# Substitutions in a minibinder against the antitoxin HigA

HigA is the antitoxin of a bacterial toxin–antitoxin pair. The site considered here spans its largely helical N-terminal region, where hydrophobic side chains lie among charged ones.

Target sequence: MSVAFKDLMNKLPAEKQAKVKAIADDMRMELQLYRIREELELSQKQMAEALNISQPSVVALEKRGNDIKLSSVKRYIEAMGGVLNLSIELPTGKTVTFNL

Starting minibinder, 89 residues: SEEDLNKTPEELIEEARRKAAKAKSASETLRVADKLLRKLKRIGRYPPGADEAFEEVILGLRIAVVVTGGKGLKAVFKKFIEDVKELLQ

In silico complex, binder last:
Amino acid sequence: MSVAFKDLMNKLPAEKQAKVKAIADDMRMELQLYRIREELELSQKQMAEALNISQPSVVALEKRGNDIKLSSVKRYIEAMGGVLNLSIELPTGKTVTFNL
Amino acid sequence: SEEDLNKTPEELIEEARRKAAKAKSASETLRVADKLLRKLKRIGRYPPGADEAFEEVILGLRIAVVVTGGKGLKAVFKKFIEDVKELLQ
């Protein structure tokens, strides 16, 4: 039987808990960019060609996680033929969508 | 891909295990876990509780990075596979 990672997290010293919590959710953002690229069957090399930048630059961009600039995400999505919109749900329940 | 539509969950799990054995980072390991669940969804075999198992693997990978500098990624993935197998029963 495996111990749930939530239980392991709770047993860590407070410093380590804070570090785990303080790690930006970079892995989730990186995963989303990977999912989109893979859906279109595009490699990082093909993305580099589409963006007219080096492959290491594509790798670095994808690894920025939540620190990636919106303009960079826009270029990334548009290079593969997509459209980037930002949706914001206000506390009133209204959703505002920006075409970037 | 359409090739996945003709595979059993067991075949998809074994493919995921082989890919995870080659993974060199937490991010690569997470991609393997994610792709397995997406393939299970495509063949109509996404089990109840899979979202929770995925959140657990994300947490486990973050802990491994912080606590061990990335050692134990395979153990985290092994737990994920055990959880998925249990959910598919």

All structures and outcomes below were computed, and none was confirmed by experiment. Each variant was built on and compared with the working design, the best so far, and its substitutions were kept only where stated.

## Variant 1: Arg31Thr and Val66Thr

In binder helix 3, Arg31 formed a salt bridge with target Glu30 and touched Tyr34; in helix 4, Val66 lay against target Lys19, Val20 and Ile23. Changing both to threonine reduced predicted binding. No reliable pose emerged, so the cause remained uncertain.

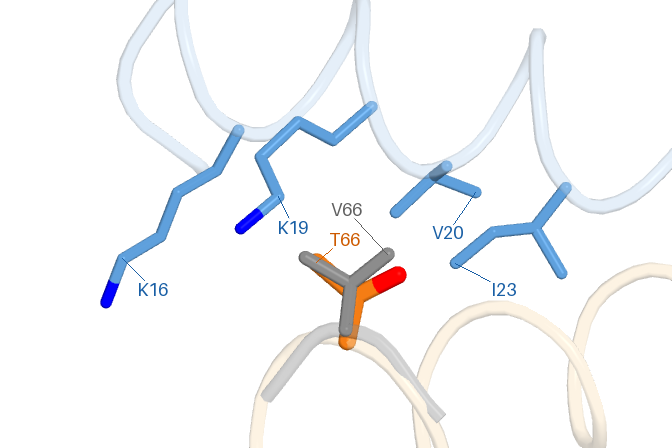
Val66Thr beside target Lys19, Val20 and Ile23, with the old side chain gray, the new one orange and target residues blue. Here and below, any dashes link polar atoms that lie close in one sampled model; some don't hold up in repeat predictions, and the text doesn't count them.

## Variant 2: Leu61Met and Val66Trp

Binder Leu61 touched target Met27, along the helix from the patch under Val66. The substitutions gave a predicted loss. The binder could not be placed confidently, although tryptophan may have been too bulky.

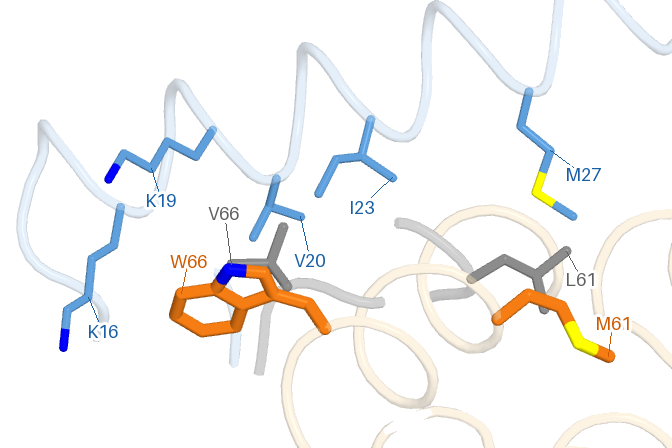
Val66Trp and Leu61Met near target Val20, Ile23 and Met27.

## Variant 3: Leu30Thr and Glu56Met

Binder Leu30 rested on target Met27 and Leu31, and binder Glu56 on target Phe5. Predicted affinity was lower, again without a dependable structure to explain why.

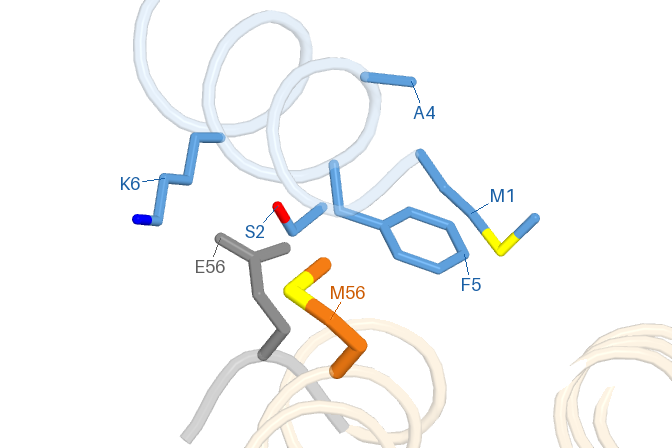
Glu56Met near target Ser2, Phe5 and Lys6.

## Variant 4: Glu56Asp and Ile58Glu

Both positions lay in binder helix 4, with Glu56 against target Phe5 and Ile58 against target Arg28. The result was a large predicted gain, and this became the working design.

Asp56 kept the Phe5 contact and added a hydrogen bond to its backbone, while Glu58 only grazed target Met27. Binder Arg62 also gained a hydrogen bond to the backbone of target Val20. Carboxylates suit the exposed amides near the start of a helix, so Asp56 plausibly helped, though its share was not isolated.

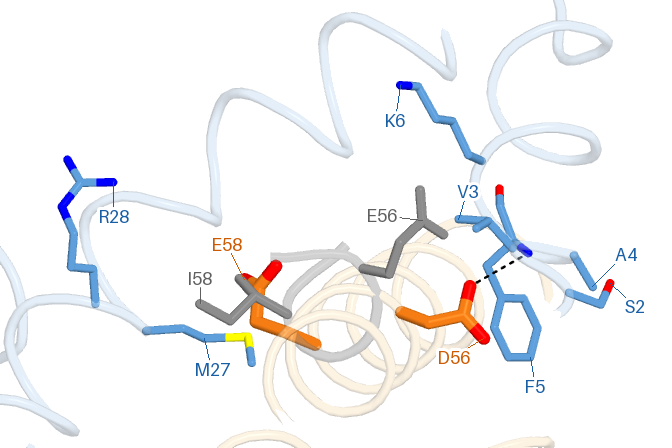
Glu56Asp and Ile58Glu with target Phe5, Met27 and Arg28.

## Variant 5: Lys35Arg and Leu59Gly

Binder Lys35 paired with target Glu38, while Leu59 covered target Phe5, Lys6 and Met9. Together these substitutions were expected to hurt. Arg35 hydrogen-bonded to target Tyr34 instead, and Gly59 hardly reached Phe5. Glycine probably left a hydrophobic gap and may have loosened the helix.

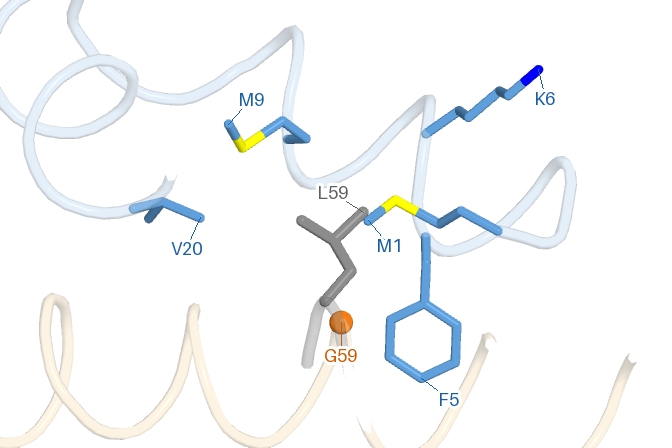
Leu59Gly opposite target Phe5, Lys6 and Met9.

## Variant 6: Lys35Ser and Asp56Pro

Binder Lys35 bridged to target Glu38, and Asp56 held the backbone of target Phe5. Predicted binding was reduced. Ser35 hydrogen-bonded to target Tyr34, while Pro56 touched target Ser2 and Phe5 without the backbone bond, a likely cost.

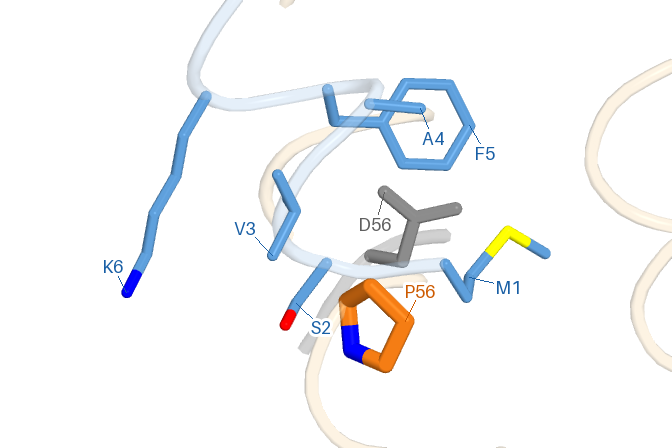
Asp56Pro beside target Ser2 and Phe5.

## Variant 7: Asp34Glu and Asp56Gln

Binder Asp34 touched target Leu31 and paired with Arg35; Asp56 bonded to target Phe5. A large predicted loss followed. Glu34 preserved its predecessor's contacts, whereas Gln56 lost the hydrogen bond and merely brushed target Phe5 and Lys6. This suggested that a neutral amide was a poor stand-in for the carboxylate.

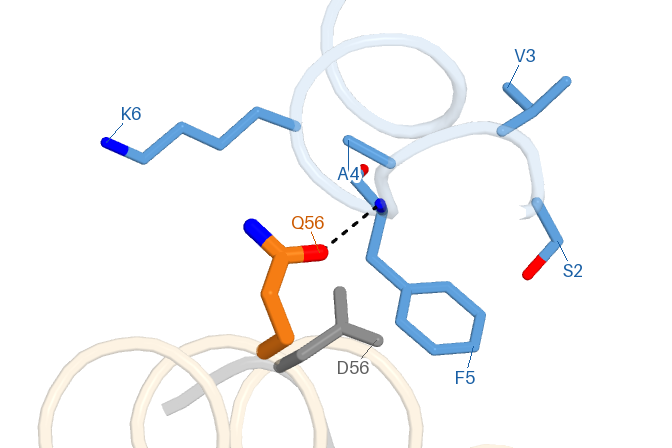
Asp56Gln beside target Phe5 and Lys6.

## Variant 8: Asp56Phe and Lys79Met

Binder Asp56 and, from helix 5, Lys79 both contacted target Phe5. Predicted affinity was much lower. Met79 retained that contact, but Phe56 lay against target Met1 and Ser2. Its ring could not replace the backbone hydrogen bond, which probably contributed.

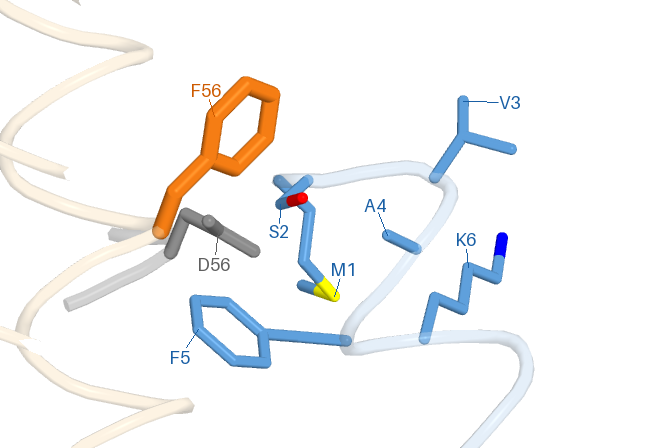
Asp56Phe with target Met1, Ser2 and Phe5.

## Variant 9: Arg31Lys and Arg62Ala

Binder Arg31 engaged target Glu30 and Tyr34. Binder Arg62 stretched over target Val20, Ile23, Ala24 and Met27, bonding to the Val20 backbone. Predicted binding improved, and both substitutions joined the working design.

Lys31 kept the salt bridge, Ala62 still touched Val20, Ile23 and Ala24, and binder Glu58 gained a salt bridge to target Arg28. A small, helix-favoring residue may have suited this nonpolar patch better than arginine, although the credit could not be divided.

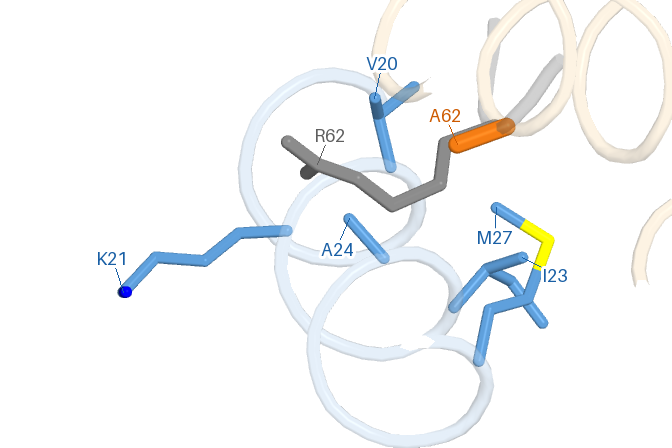
Arg62Ala facing target Val20, Ile23 and Ala24.

## Variant 10: Asp34Met and Gly60Phe

Binder Asp34 paired with target Arg35, while Gly60 scarcely met target Phe5. The variant showed a predicted loss. Met34 lay against target Leu31, Tyr34 and Arg35, and Phe60 reached target Phe5 and Leu8. The added packing apparently did not repay the missing salt bridge or the contacts lost by binder Leu59 and Ile63.

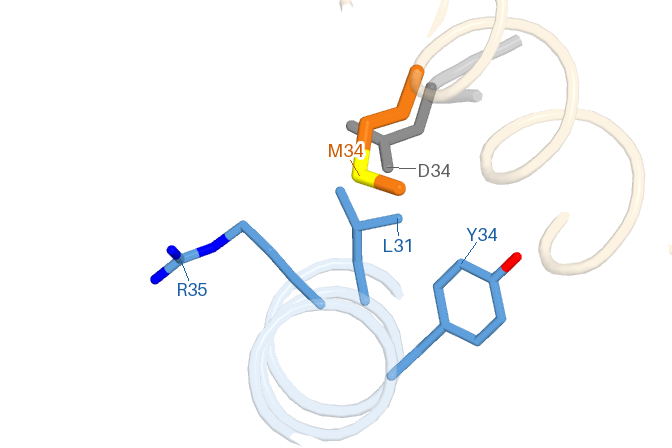
Asp34Met with target Leu31, Tyr34 and Arg35.

## Variant 11: Lys31Asn and Ala62Trp

Binder Lys31 bridged to target Glu30, and Ala62 sat against target Val20, Ile23 and Ala24. Predicted binding was sharply reduced. Asn31 contacted target Tyr34 but lost the bridge, Trp62 traded Val20 for target Met27, and the binder shifted. The large ring probably crowded the closely set helices.

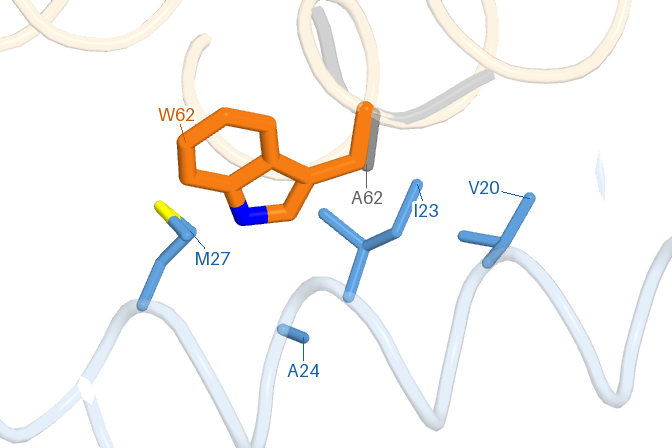
Ala62Trp facing target Ile23, Ala24 and Met27.

## Variant 12: Glu58Tyr and Leu59Glu

Binder Glu58 paired with target Arg28, and Leu59 contacted target Phe5, Lys6 and Met9. Predicted affinity was far lower. In an altered pose, Tyr58 leaned on target Arg28 and Leu31, and Glu59 paired with Lys6. That new salt bridge seemed a poor exchange for leucine's hydrophobic packing and the Glu58 bridge.

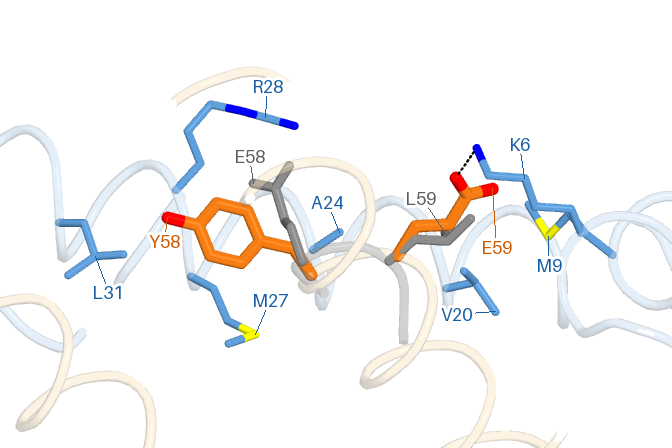
Leu59Glu and Glu58Tyr with target Lys6, Met9, Arg28 and Leu31.

## Variant 13: Arg38Phe and Gly60Trp

Binder Arg38 formed a salt bridge with target Glu38; Gly60 only skimmed target Phe5. This pair was expected to hurt. Phe38 found no lasting partner, while Trp60 reached target Phe5 and Leu8. As with Phe60, binder Leu59 lost its contact with target Lys6, suggesting that bulk here disturbed its neighbors.

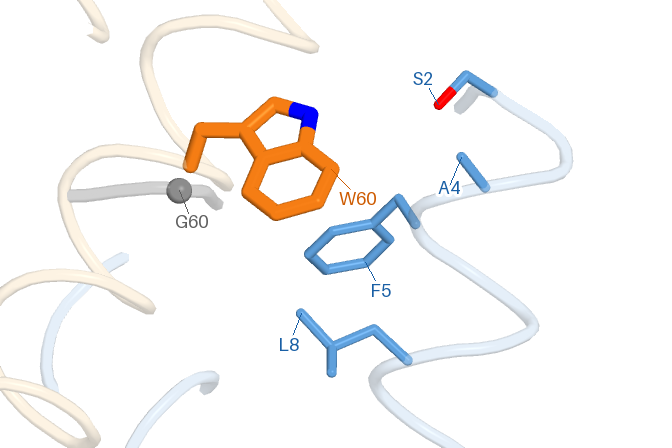
Gly60Trp near target Phe5 and Leu8.

## Variant 14: Lys31Thr and Val66Tyr

Binder Lys31 paired with target Glu30, and Val66 touched target Lys16, Lys19 and Val20. Replacing them reduced predicted binding. Thr31 kept only target Tyr34. Tyr66 added target Ile23, but binder Ile63 and Val67 lost target Leu8 and Leu12, respectively. Either crowding or the missing charge could have been responsible.

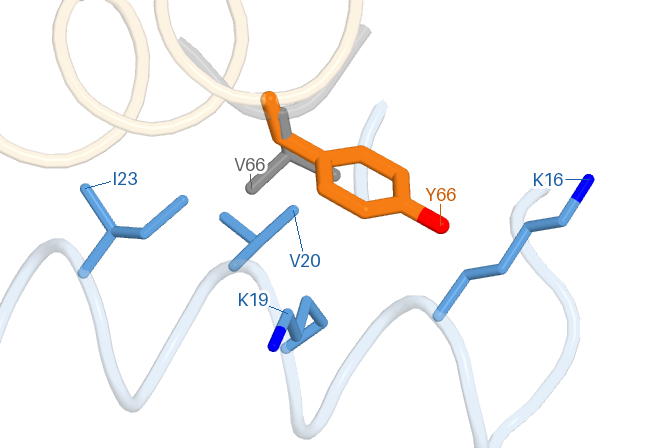
Val66Tyr among target Lys16, Lys19, Val20 and Ile23.

## Variant 15: Lys35Glu and Asp56Glu

Binder Lys35 bridged to target Glu38, and Asp56 bonded to the backbone of target Phe5. Predicted binding was essentially unchanged, and the working design stood.

Glu35 gave up the bridge, which therefore looked dispensable. Glu56 kept the backbone bond, suggesting that either acid could serve. The starting design's Glu56 had lacked this bond, so the surrounding residues probably mattered too.

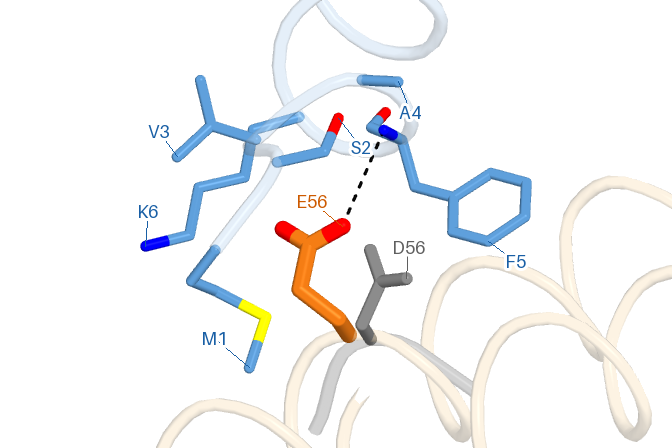
Asp56Glu beside target Val3 and Phe5.

## Variant 16: Leu30Ile and Leu87Pro

Binder Leu30 touched target Met27, and Leu87, near the binder's end, touched target Met1. Predicted affinity stayed about level, and neither substitution was kept. Ile30 preserved the Met27 contact, as might be expected of a similar hydrophobe. Pro87 made no stable contact, implying that this outlying position contributed little.

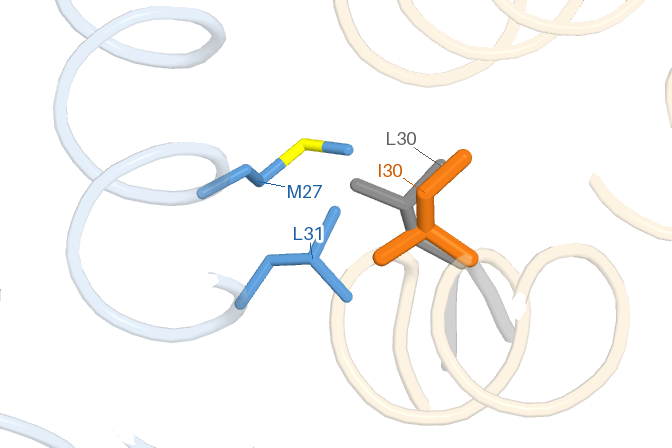
Leu30Ile near target Met27 and Leu31.

## Variant 17: Lys31Ala and Val66Met

Binder Lys31 met target Glu30 and Tyr34, while Val66 met target Lys16, Lys19 and Val20. The outcome was a predicted loss. Ala31 retained only Tyr34, Met66 exchanged Lys19 for target Ile23, and binder Val67 lost target Leu12. Lost charge and added bulk were again both plausible causes.

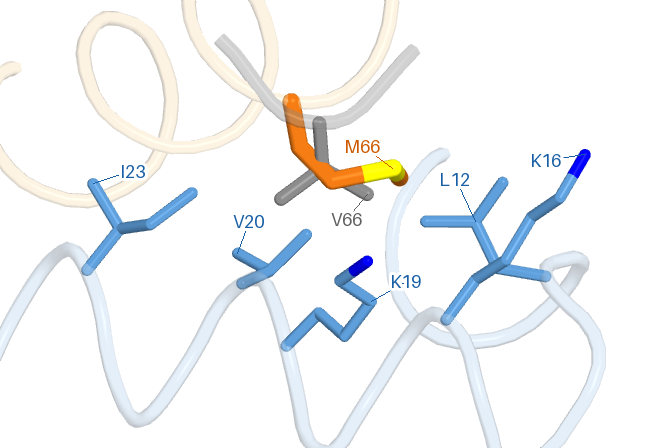
Val66Met with target Leu12, Lys16, Val20 and Ile23.

## The final design

Variant 9 was the best overall, with Arg31Lys, Glu56Asp, Ile58Glu and Arg62Ala giving a large predicted gain over the start.

Final sequence: SEEDLNKTPEELIEEARRKAAKAKSASETLKVADKLLRKLKRIGRYPPGADEAFEDVELGLAIAVVVTGGKGLKAVFKKFIEDVKELLQ

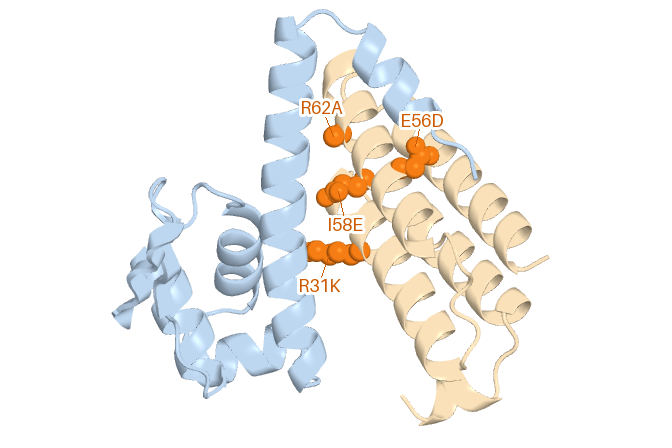
The final complex, with the target pale blue, the binder pale orange and the substituted side chains as orange spheres.

## What HigA wants from a binder

On binder helix 4, the predictions favored an acid at position 56, hydrogen-bonded to the backbone of target Phe5, with Leu59 and Ile63 covering target Phe5 and Met9. They preferred compact residues nearby: glycine at 60, alanine at 62 and valine at 66.

They also favored complementary charges, with binder Lys31, Asp34, Arg38 and Glu58 facing target Glu30, Arg35, Glu38 and Arg28, respectively. Binder positions 35 and 87 appeared more tolerant.

The predictions argued against neutral residues at 31 or 56, glycine or an acid at 59, and bulk at 60, 62 or 66. Because substitutions always came in pairs, each of these preferences remains an inference.